Engineer: The target is a DUF2807 domain-containing protein from Capnocytophaga sp. oral taxon 878.
Target sequence: MTMKKLITFLFGILVSVTACSQEKNMVTENRNVGAYTQIEVSGAYVIVLTEGTIGELTVKAPEKSLPYLITKVENNTLKISMDNSFNFRRGNFTIYVPVNNQLKGVVVKGTVSIRAEKELEAETLEMKINGTANVNAALKTGALNLRIAGAGSAILSGSTQELAVEINGTGSVNGNNLKAMNATLDIAGAGSINAYVSGELDAIVRGVGSIKVNGNPKVRSQVIKGLGSIKIN
Starting binder sequence: DKKFSKDEKEYLKRIVKKEIRKTVKRIQELNKEERQYFKQNEDPNYEIMISFERALKALRKILKKLKKLLKKLEKQ

Folding the sequences together gives this model.
């Protein structure tokens, strides 16, 4: 039996039993953590970026697991992690994190699903994926900087004046519906970037990958140092 | 089809081999994280389970493509 077949089998069985158990044991807890402009997430969570009162988090999780979730603001940074002394089985965490146009950054360590309930407005937003993340968000930003050092998938929509995407790890960035004025797209690792750019474009493939850009941009630079393609329409 | 010089082929082989190693290491690390997640969580989050599955599928697809590219470079 291959590792893939074993994992798939355990996943199927666990999901069936877990679905029944989850509905009985899930509770909602509100937490007041204070103001933040940065979010750092370490562990395995679903993060929902919401409108709401900054610092008033909503946590949906099994009741027994709640005391082990750490939600703390230090130096304008909301830090979400698990207590290291925990030998208890951890549960299903969904954390609703209010944000506004003062949000400046999100850093992911671990395996995280991030989605935004409404279009995120920010002057400058940095997203760093050092673990594994699945990001789905609509944005209206002055600048968006996305760096993938681990494994990441992002589906982005809306608009930004300046877009920077750097894949040092392995990743897929689908920005076909994110209208960018100017963009810098860089694949140093492995993966793909799809973008819509109407102004100036810098694109480089250093590792192995593909960059596809629509929007008839003015190409400032287009360089393939590794193996792959850059297609600009 | 583009023809690469001998020196260009050796350079590209090194890049592809490096990305293969990195991708294999990422798959191994993610498999370990997934096993730990299930061991530590009797009631795991479905979205997180899908995130592991989706990431592993994507990494394995890229690994297969990288190995295919390497074989093509070695044939020339």
């Amino acid at each position: 039996m291959t590792m893939k077949k074993l994992i798939t089998f355990l996943f199927g069985i666990l999901v069936s039993v877990t679905a029944c158990s989850q509905e009985k044991n899930m509770v909602t807890e509100n937490r007041n953590v204070g103001a933040y402009t940065q979010i750092e997430v370490s562990g395995a969570y679903v993060i929902v970026l919401t409108e709401g009162t900054i610092g008033e988090l909503t946590v949906k999780a099994p009741e027994k697991s709640l005391p082990y979730l750490i939600t703390k603001v230090e130096n304008n940074t909301l830090k979400i992690s698990m207590d290291n002394s925990f030998n208890f089985r951890r549960g299903n965490f969904t954390i609703y994190v209010p944000v506004n146009n003062q949000l400046k950054g999100v850093v992911v360590k671990g395996t995280v699903s991030i989605r935004a309930e409404k279009e995120l407005e920010a002057e400058t937003l940095e997203m760093k994926i050092n673990g594994t993340a699945n990001v789905n968000a609509a944005l209206k930003t002055g600048a968006l900087n996305l760096r993938i050092a681990g494994a990441g998938s992002a589906i982005l929509s809306g608009s930004t004046q300046e877009l920077a995407v750097e894949i040092n790890g392995t990743g897929s960035v689908n920005g076909n519906n994110l209208k960018a004025m100017n963009a810098t797209l860089d694949i140093a690792g492995a993966g793909s970037i799809n973008a819509y750019v109407s102004g100036e474009l810098d694109a480089i493939v250093r590792g192995v990958g593909s960059i596809k850009v629509n929007g008839n941009p003015k190409v400032r630079s287009q360089v393939i140092k590794g193996l792959g393609s850059i297609k600009i329409n | 089809d583009k023809k690469f010089s001998k020196d260009e082929k050796e350079y590209l082989k090194r890049i592809v081999k490096k990305e293969i190693r990195k991708t294999v290491k990422r798959i191994q690390e993610l498999n370990k994280e997934e096993r730990q997640y299930f061991k530590q969580n009797e009631d795991p989050n479905y979205e997180i389970m899908i995130s592991f599955e989706r990431a592993l599928k994507a990494l394995r697809k890229i690994l297969k493509k990288l190995k295919k590219l390497l074989k093509k470079l070695e044939k020339q």
Every structure here, and every gain, loss or tie, is a computed estimate rather than a measurement. The first candidate carries N45S, in the loop between the binder's two helices. What does N45 do, and what does the substitution change?

Analyst: The binder's N45 hydrogen-bonds to the target's N92 and packs against it. With serine there, predicted binding is unchanged, so the incumbent stays as it was. S45 still rests against N92, though the hydrogen bond now comes from the binder's backbone. Serine is small and polar, which probably lets it sit beside a polar asparagine without disturbing anything.

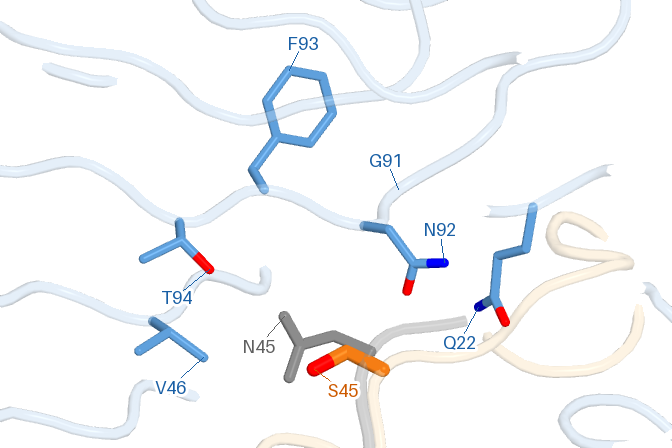
Close-up of N45S, with the old side chain in gray, the new one in orange and target residues including N92 and T94 in blue. Dashes in these pictures mark polar contacts in a single prediction; a bond that most other predictions lack is treated as absent in the text.

Engineer: Next is a pair, E34A on helix 1 and I48R on helix 2. What do the original residues touch?

Analyst: E34 has no lasting contact with the target. I48 is well buried, lying against the target's A44, Y45, V46, T111 and V112. The double substitution is less likely to bind, by the model, and the incumbent is kept. The prediction no longer settles on a trustworthy placement for the binder, so there are no new contacts to read. A likely reason is that I48R puts a positive charge among largely nonpolar neighbors, but the two substitutions aren't tested apart.

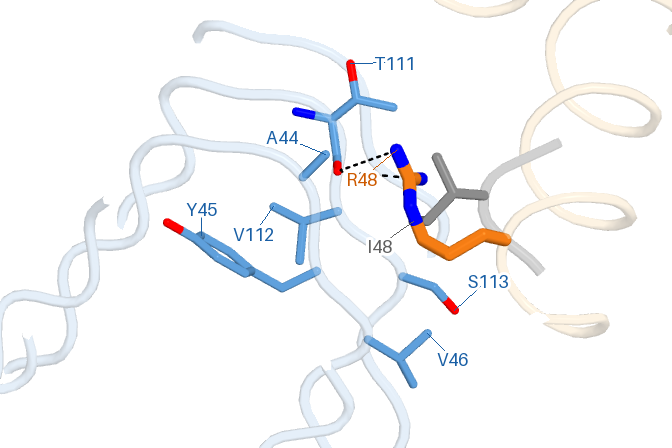
Close-up of I48R, with target residues including A44, V46, T111 and V112.

Engineer: S51M is also on helix 2, one turn along from I48. What is S51 doing?

Analyst: Very little: it only grazes the target's T111, S113 and N134. Here the modelled interaction gets stronger, and the candidate with M51 becomes the new incumbent. M51 packs against T111, V112, S113, A133 and N134. On helix 1, the binder's R26 also moves, leaving G169 and T170 for T132 and A151. Methionine's longer, nonpolar side chain probably fills space that serine left open.

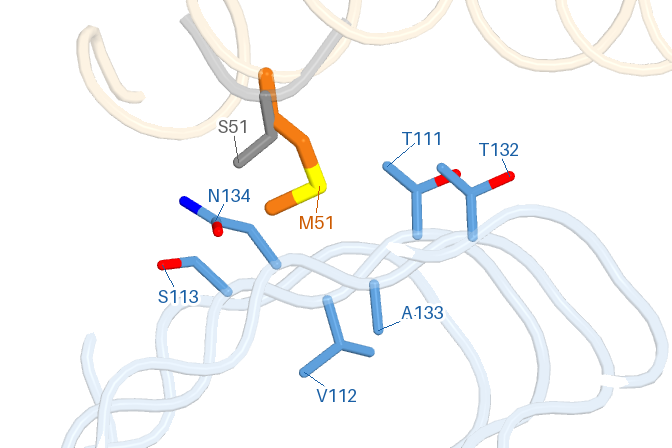
Close-up of S51M, with target residues including T111, V112, A133 and N134.

Engineer: With M51 in place, the next candidate has R54K, further along helix 2. Does R54 reach the target?

Analyst: Not in any lasting way. Predicted affinity neither rises nor falls, so R54 remains in the incumbent. K54 doesn't reach the target either. R26 trades its hydrogen bond to T132 for bonds to T170 and the backbone of G150, with no visible effect on the outcome. Swapping one positive side chain for another away from the contact surface would be expected to matter little.

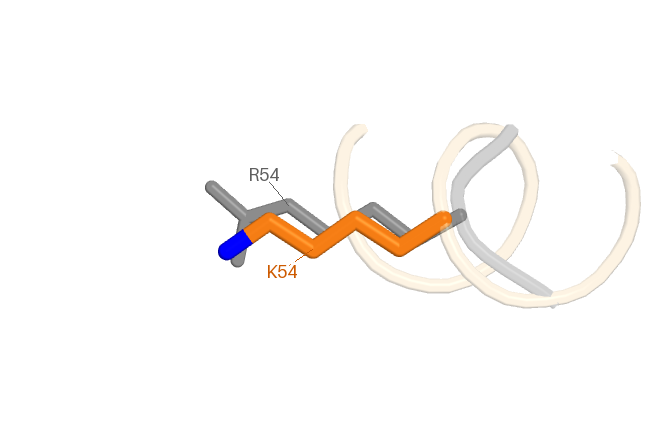
Close-up of R54K, where no target residue is close enough to be drawn.

Engineer: Now two aromatic substitutions on helix 1, Y11F and I15F. What do they replace?

Analyst: Y11 hydrogen-bonds to the backbone of the target's K225, and I15 packs against G207. Together, the substitutions are predicted to diminish binding, and the incumbent stands. F11 has no steady contact, while F15 lies against G226 and L227 instead of G207. The whole pose shifts: L12 loses G226, E19 loses G189, and K22 loses its hydrogen bond to the backbone of N168. The bulk of F15 may be what pushes the helix out of place, but this candidate can't separate the two substitutions.

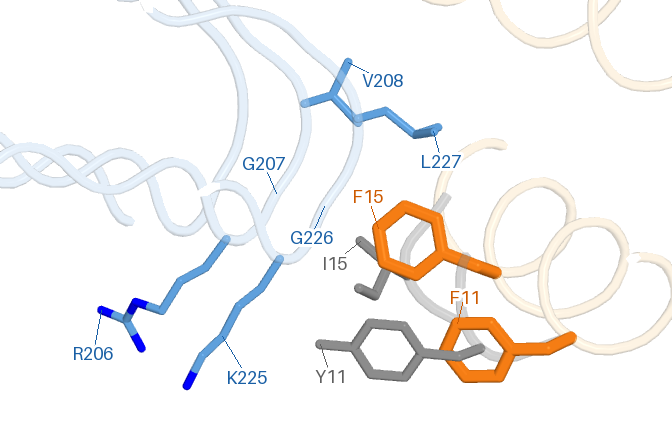
Close-up of I15F and Y11F, with target residues including G207, K225, G226 and L227.

Engineer: Another pair: Q36E near the end of helix 1 and Q40G in the loop. What is there before the change?

Analyst: Q36 has no steady partner, and Q40 only brushes the target's F88, R89 and R90. Predicted binding is improved, and both substitutions are carried forward in a new incumbent. E36 comes lightly up against R89 and R90, while G40 touches nothing. Nearby, Y37 gains a hydrogen bond to the backbone of G91, and D43 gains one to N92 through its own backbone. A negative charge near two arginines is a plausible source of the gain, but Q40G could equally contribute.

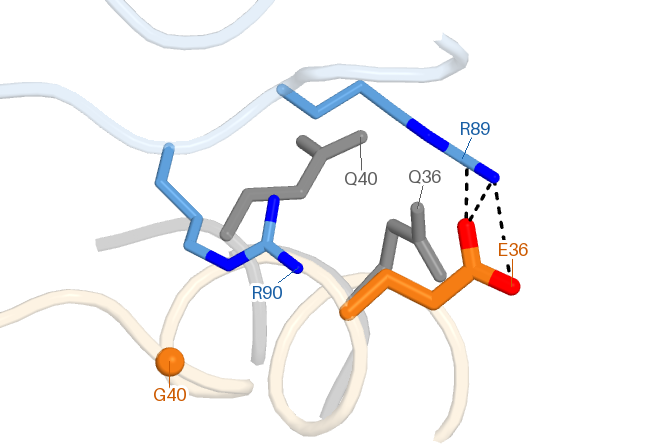
Close-up of Q40G and Q36E, with the old binder laid onto the new pose and the target's R89 and R90 drawn.

Engineer: Position 48 comes up again, as I48M, together with A58M further along helix 2. What do I48 and A58 contact in this incumbent?

Analyst: I48 packs against A44, Y45 and V46, and A58 has no steady contact. The pair is predicted to boost binding, so M48 and M58 both enter the incumbent. M48 keeps all three neighbors and adds T111. M58 reaches G152, G171 and S172. There are small losses too, including N41's hydrogen bond to the backbone of G91. Long, flexible nonpolar side chains probably cover more of the strand surface, although the share owed to each methionine is unknown.

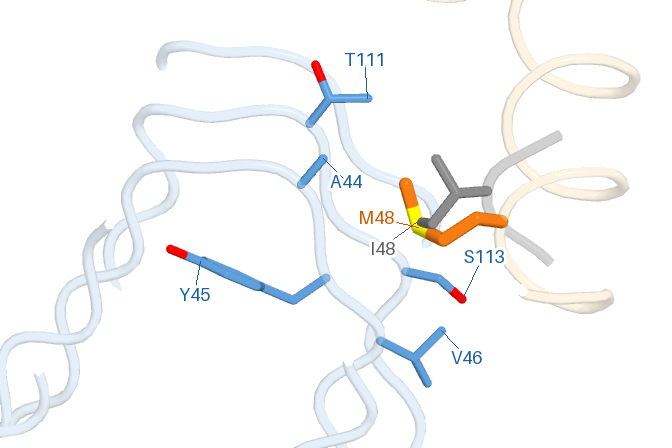
Close-up of I48M, with target residues including A44, Y45, V46 and T111.

Engineer: Back to the loop, with N45F. Has N45's role changed?

Analyst: It now hydrogen-bonds to both N92 and T94, and still packs against N92. With phenylalanine, the modelled interaction gets weaker, and N45 is retained. F45 keeps N92 through a backbone hydrogen bond and packing, but T94 is lost. M48 also lets go of T111, and M51 of N134. A large, nonpolar ring seems ill suited to this polar spot, whereas the small, polar serine was tolerated.

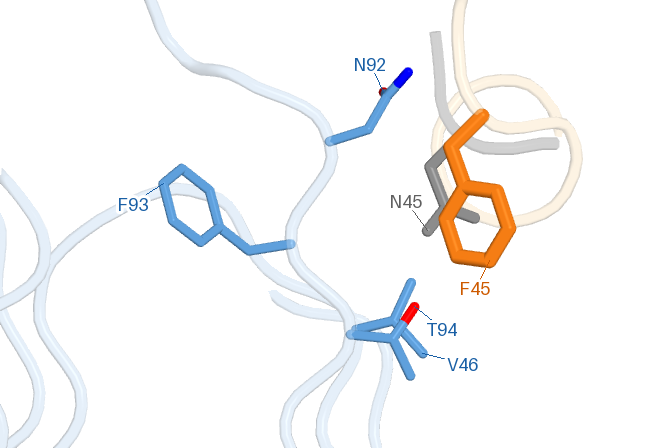
Close-up of N45F, with target residues V46, N92, F93 and T94.

Engineer: The next candidate combines K18R on helix 1 with E42Y in the loop. Do those positions matter at the interface?

Analyst: K18 has no steady contact, and E42 only brushes the target's Q22. By the model, the result is a tie with the incumbent, which doesn't change. R18 lightly meets A188 and G207, while Y42 finds no lasting partner. Both positions seem to lie at the margin of the interface.

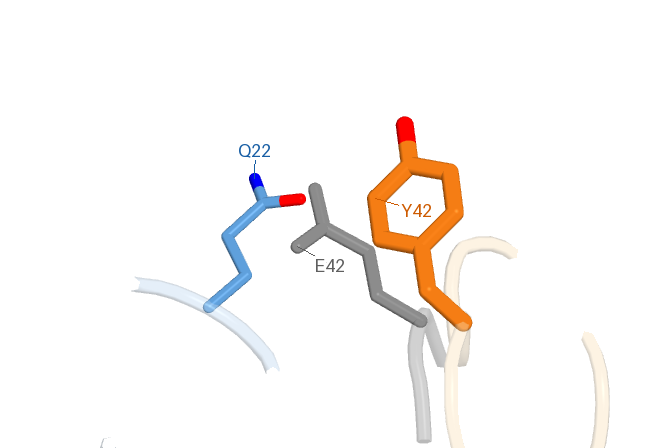
Close-up of E42Y, with the target's Q22.

Engineer: Then A55I and I62F, both on helix 2. What are the starting contacts?

Analyst: A55 lightly touches T132, and I62 packs against T170. Predicted affinity holds level, and neither substitution is adopted. That is instructive, because I55 packs against T132, G152 and S153, and F62 leaves T170 for A190, G191 and V208. The contacts look richer without a predicted gain, and they don't explain why.

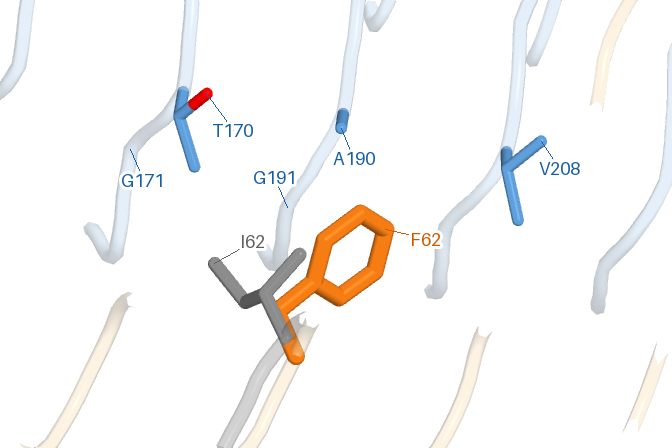
Close-up of I62F, with target residues including T170, A190, G191 and V208.

Engineer: E33D is a single substitution on helix 1. What does E33 hold?

Analyst: A hydrogen bond to the target's T111. Shortening the side chain leaves predicted binding unchanged, so E33 stays. D33 only grazes T111, while Y37 now packs against G91. Aspartate keeps the negative charge but is shorter, which probably accounts for the looser contact.

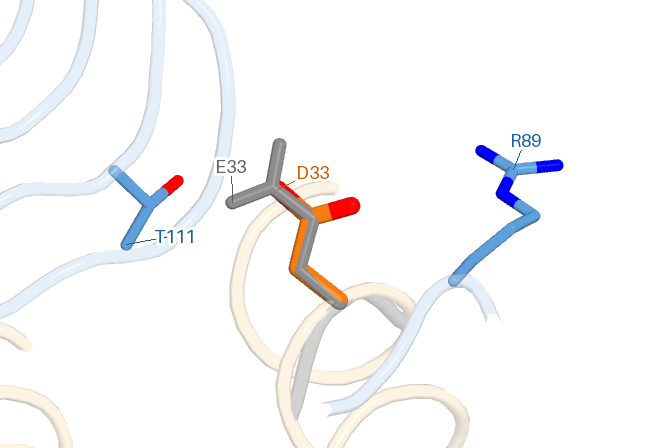
Close-up of E33D, with the target's R89 and T111.

Engineer: And E33D combined with R54K?

Analyst: E33 again starts with its bond to T111, and R54 now has a slight touch on N134. The candidate is neither more nor less likely to bind, by the model, and the incumbent remains. This time D33 keeps the hydrogen bond, and K54 touches N134 as lightly as arginine did. Both substitutions preserve charge, which fits the flat result.

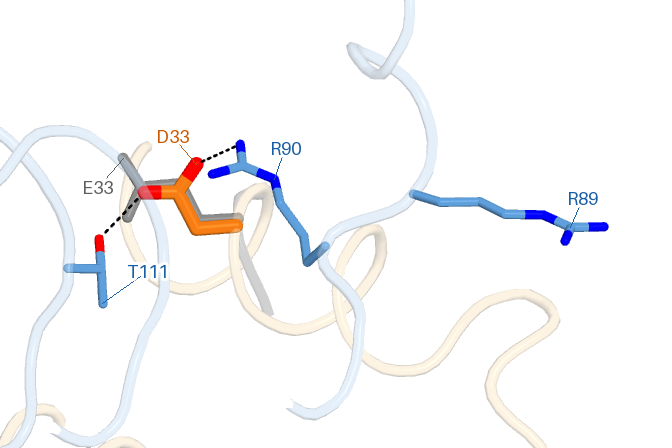
Close-up of E33D in the candidate that also has R54K, with the target's R89, R90 and T111.

Engineer: What if E33D is paired with E29K, one turn earlier on helix 1?

Analyst: E29 has no steady target contact, while E33 bonds to T111. The modelled interaction is no stronger or weaker, so neither substitution is kept. K29 makes no steady contact either, and D33 just grazes T111. Reversing a charge that doesn't meet the target appears to cost little here.

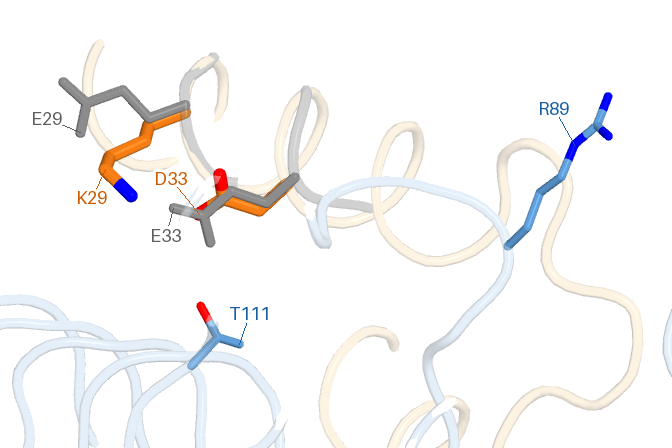
Close-up of E33D and E29K, with the target's R89 and T111.

Engineer: E33D appears once more, now with L12K near the start of helix 1. What does L12 touch?

Analyst: L12 packs against G226 and L227, and E33 has its usual bond to T111. Predicted affinity is flat, and the incumbent is unaltered. K12 gives up L227 but hydrogen-bonds to the backbone of K225 and G226. D33 keeps T111, and E36 forms a salt bridge with R90. New polar contacts may be offsetting the lost nonpolar one.

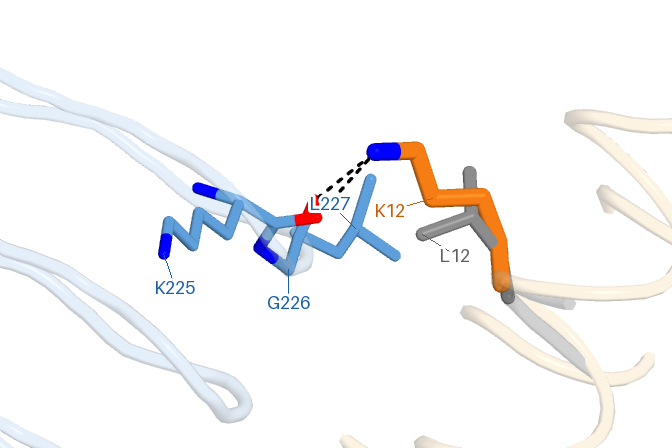
Close-up of L12K, with the target's K225, G226 and L227.

Engineer: Next, Y11E on helix 1 and D43I in the loop. What do Y11 and D43 contribute now?

Analyst: Y11 has only a slight touch on K225, and D43 bonds to N92 through its backbone. Predicted binding stays where it was, and the incumbent keeps both residues. E11 has no steady contact. I43 packs against N25 and retains the backbone bond to N92, which probably survives because it doesn't depend on the side chain.

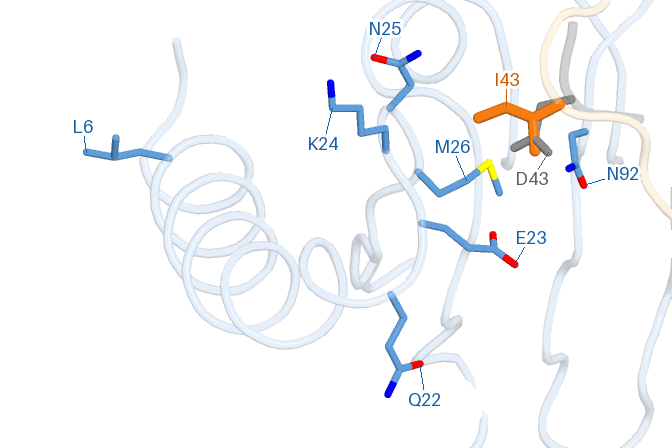
Close-up of D43I, with target residues including Q22, N25 and N92.

Engineer: And L12Y, on its own?

Analyst: L12 starts from the same packing against G226 and L227. The model sees no real difference, so leucine stays. Y12 still packs against G226 but loses L227. Tyrosine's larger ring probably still offers enough surface to cover the glycine.

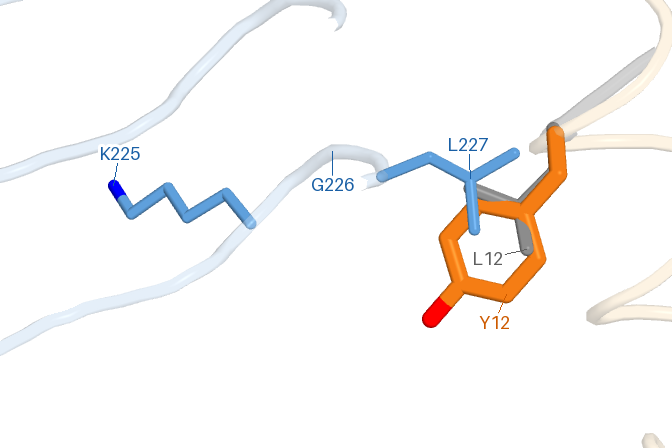
Close-up of L12Y, with the target's K225, G226 and L227.

Engineer: So which design finishes as the best?

Analyst: The one carrying S51M, Q36E, Q40G, I48M and A58M. It is predicted to bind far better than the starting design.
Final binder sequence: DKKFSKDEKEYLKRIVKKEIRKTVKRIQELNKEEREYFKGNEDPNYEMMIMFERALKMLRKILKKLKKLLKKLEKQ

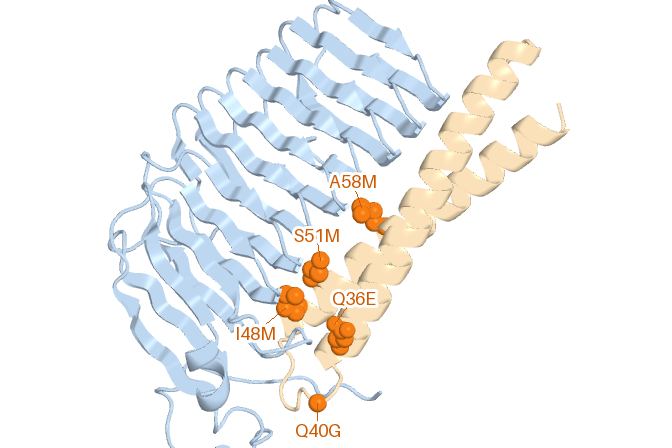
The whole final complex, with the target in pale blue, the binder in pale orange and the side chains that differ from the start as orange spheres.

Engineer: What does this target want from a binder?

Analyst: The predictions favor a nonpolar helix 2 lying across the target's strands. Positions 48, 51 and 58 carry much of that surface, and methionine serves at each. The case is clearest at 51, where S51M was tested alone; I48M and A58M were only tested together. Arginine at 48 is best avoided, though its poor result came alongside E34A.

The loop wants something different. Position 45 faces N92 and T94, and favors a small, polar residue: asparagine or serine, not phenylalanine. Near R89 and R90, a negative charge at 36 looks useful, with the caveat that it arrived together with glycine at 40.

On helix 1, position 33 accepts either acidic residue near T111, and position 12 accepts leucine, lysine or tyrosine beside G226. Position 15 sits close to G207, where isoleucine is the safer choice; phenylalanine there, together with Y11F, came with a shifted pose and weaker predicted binding. Finally, added contacts alone are a poor guide: A55I and I62F gained several and brought no predicted improvement.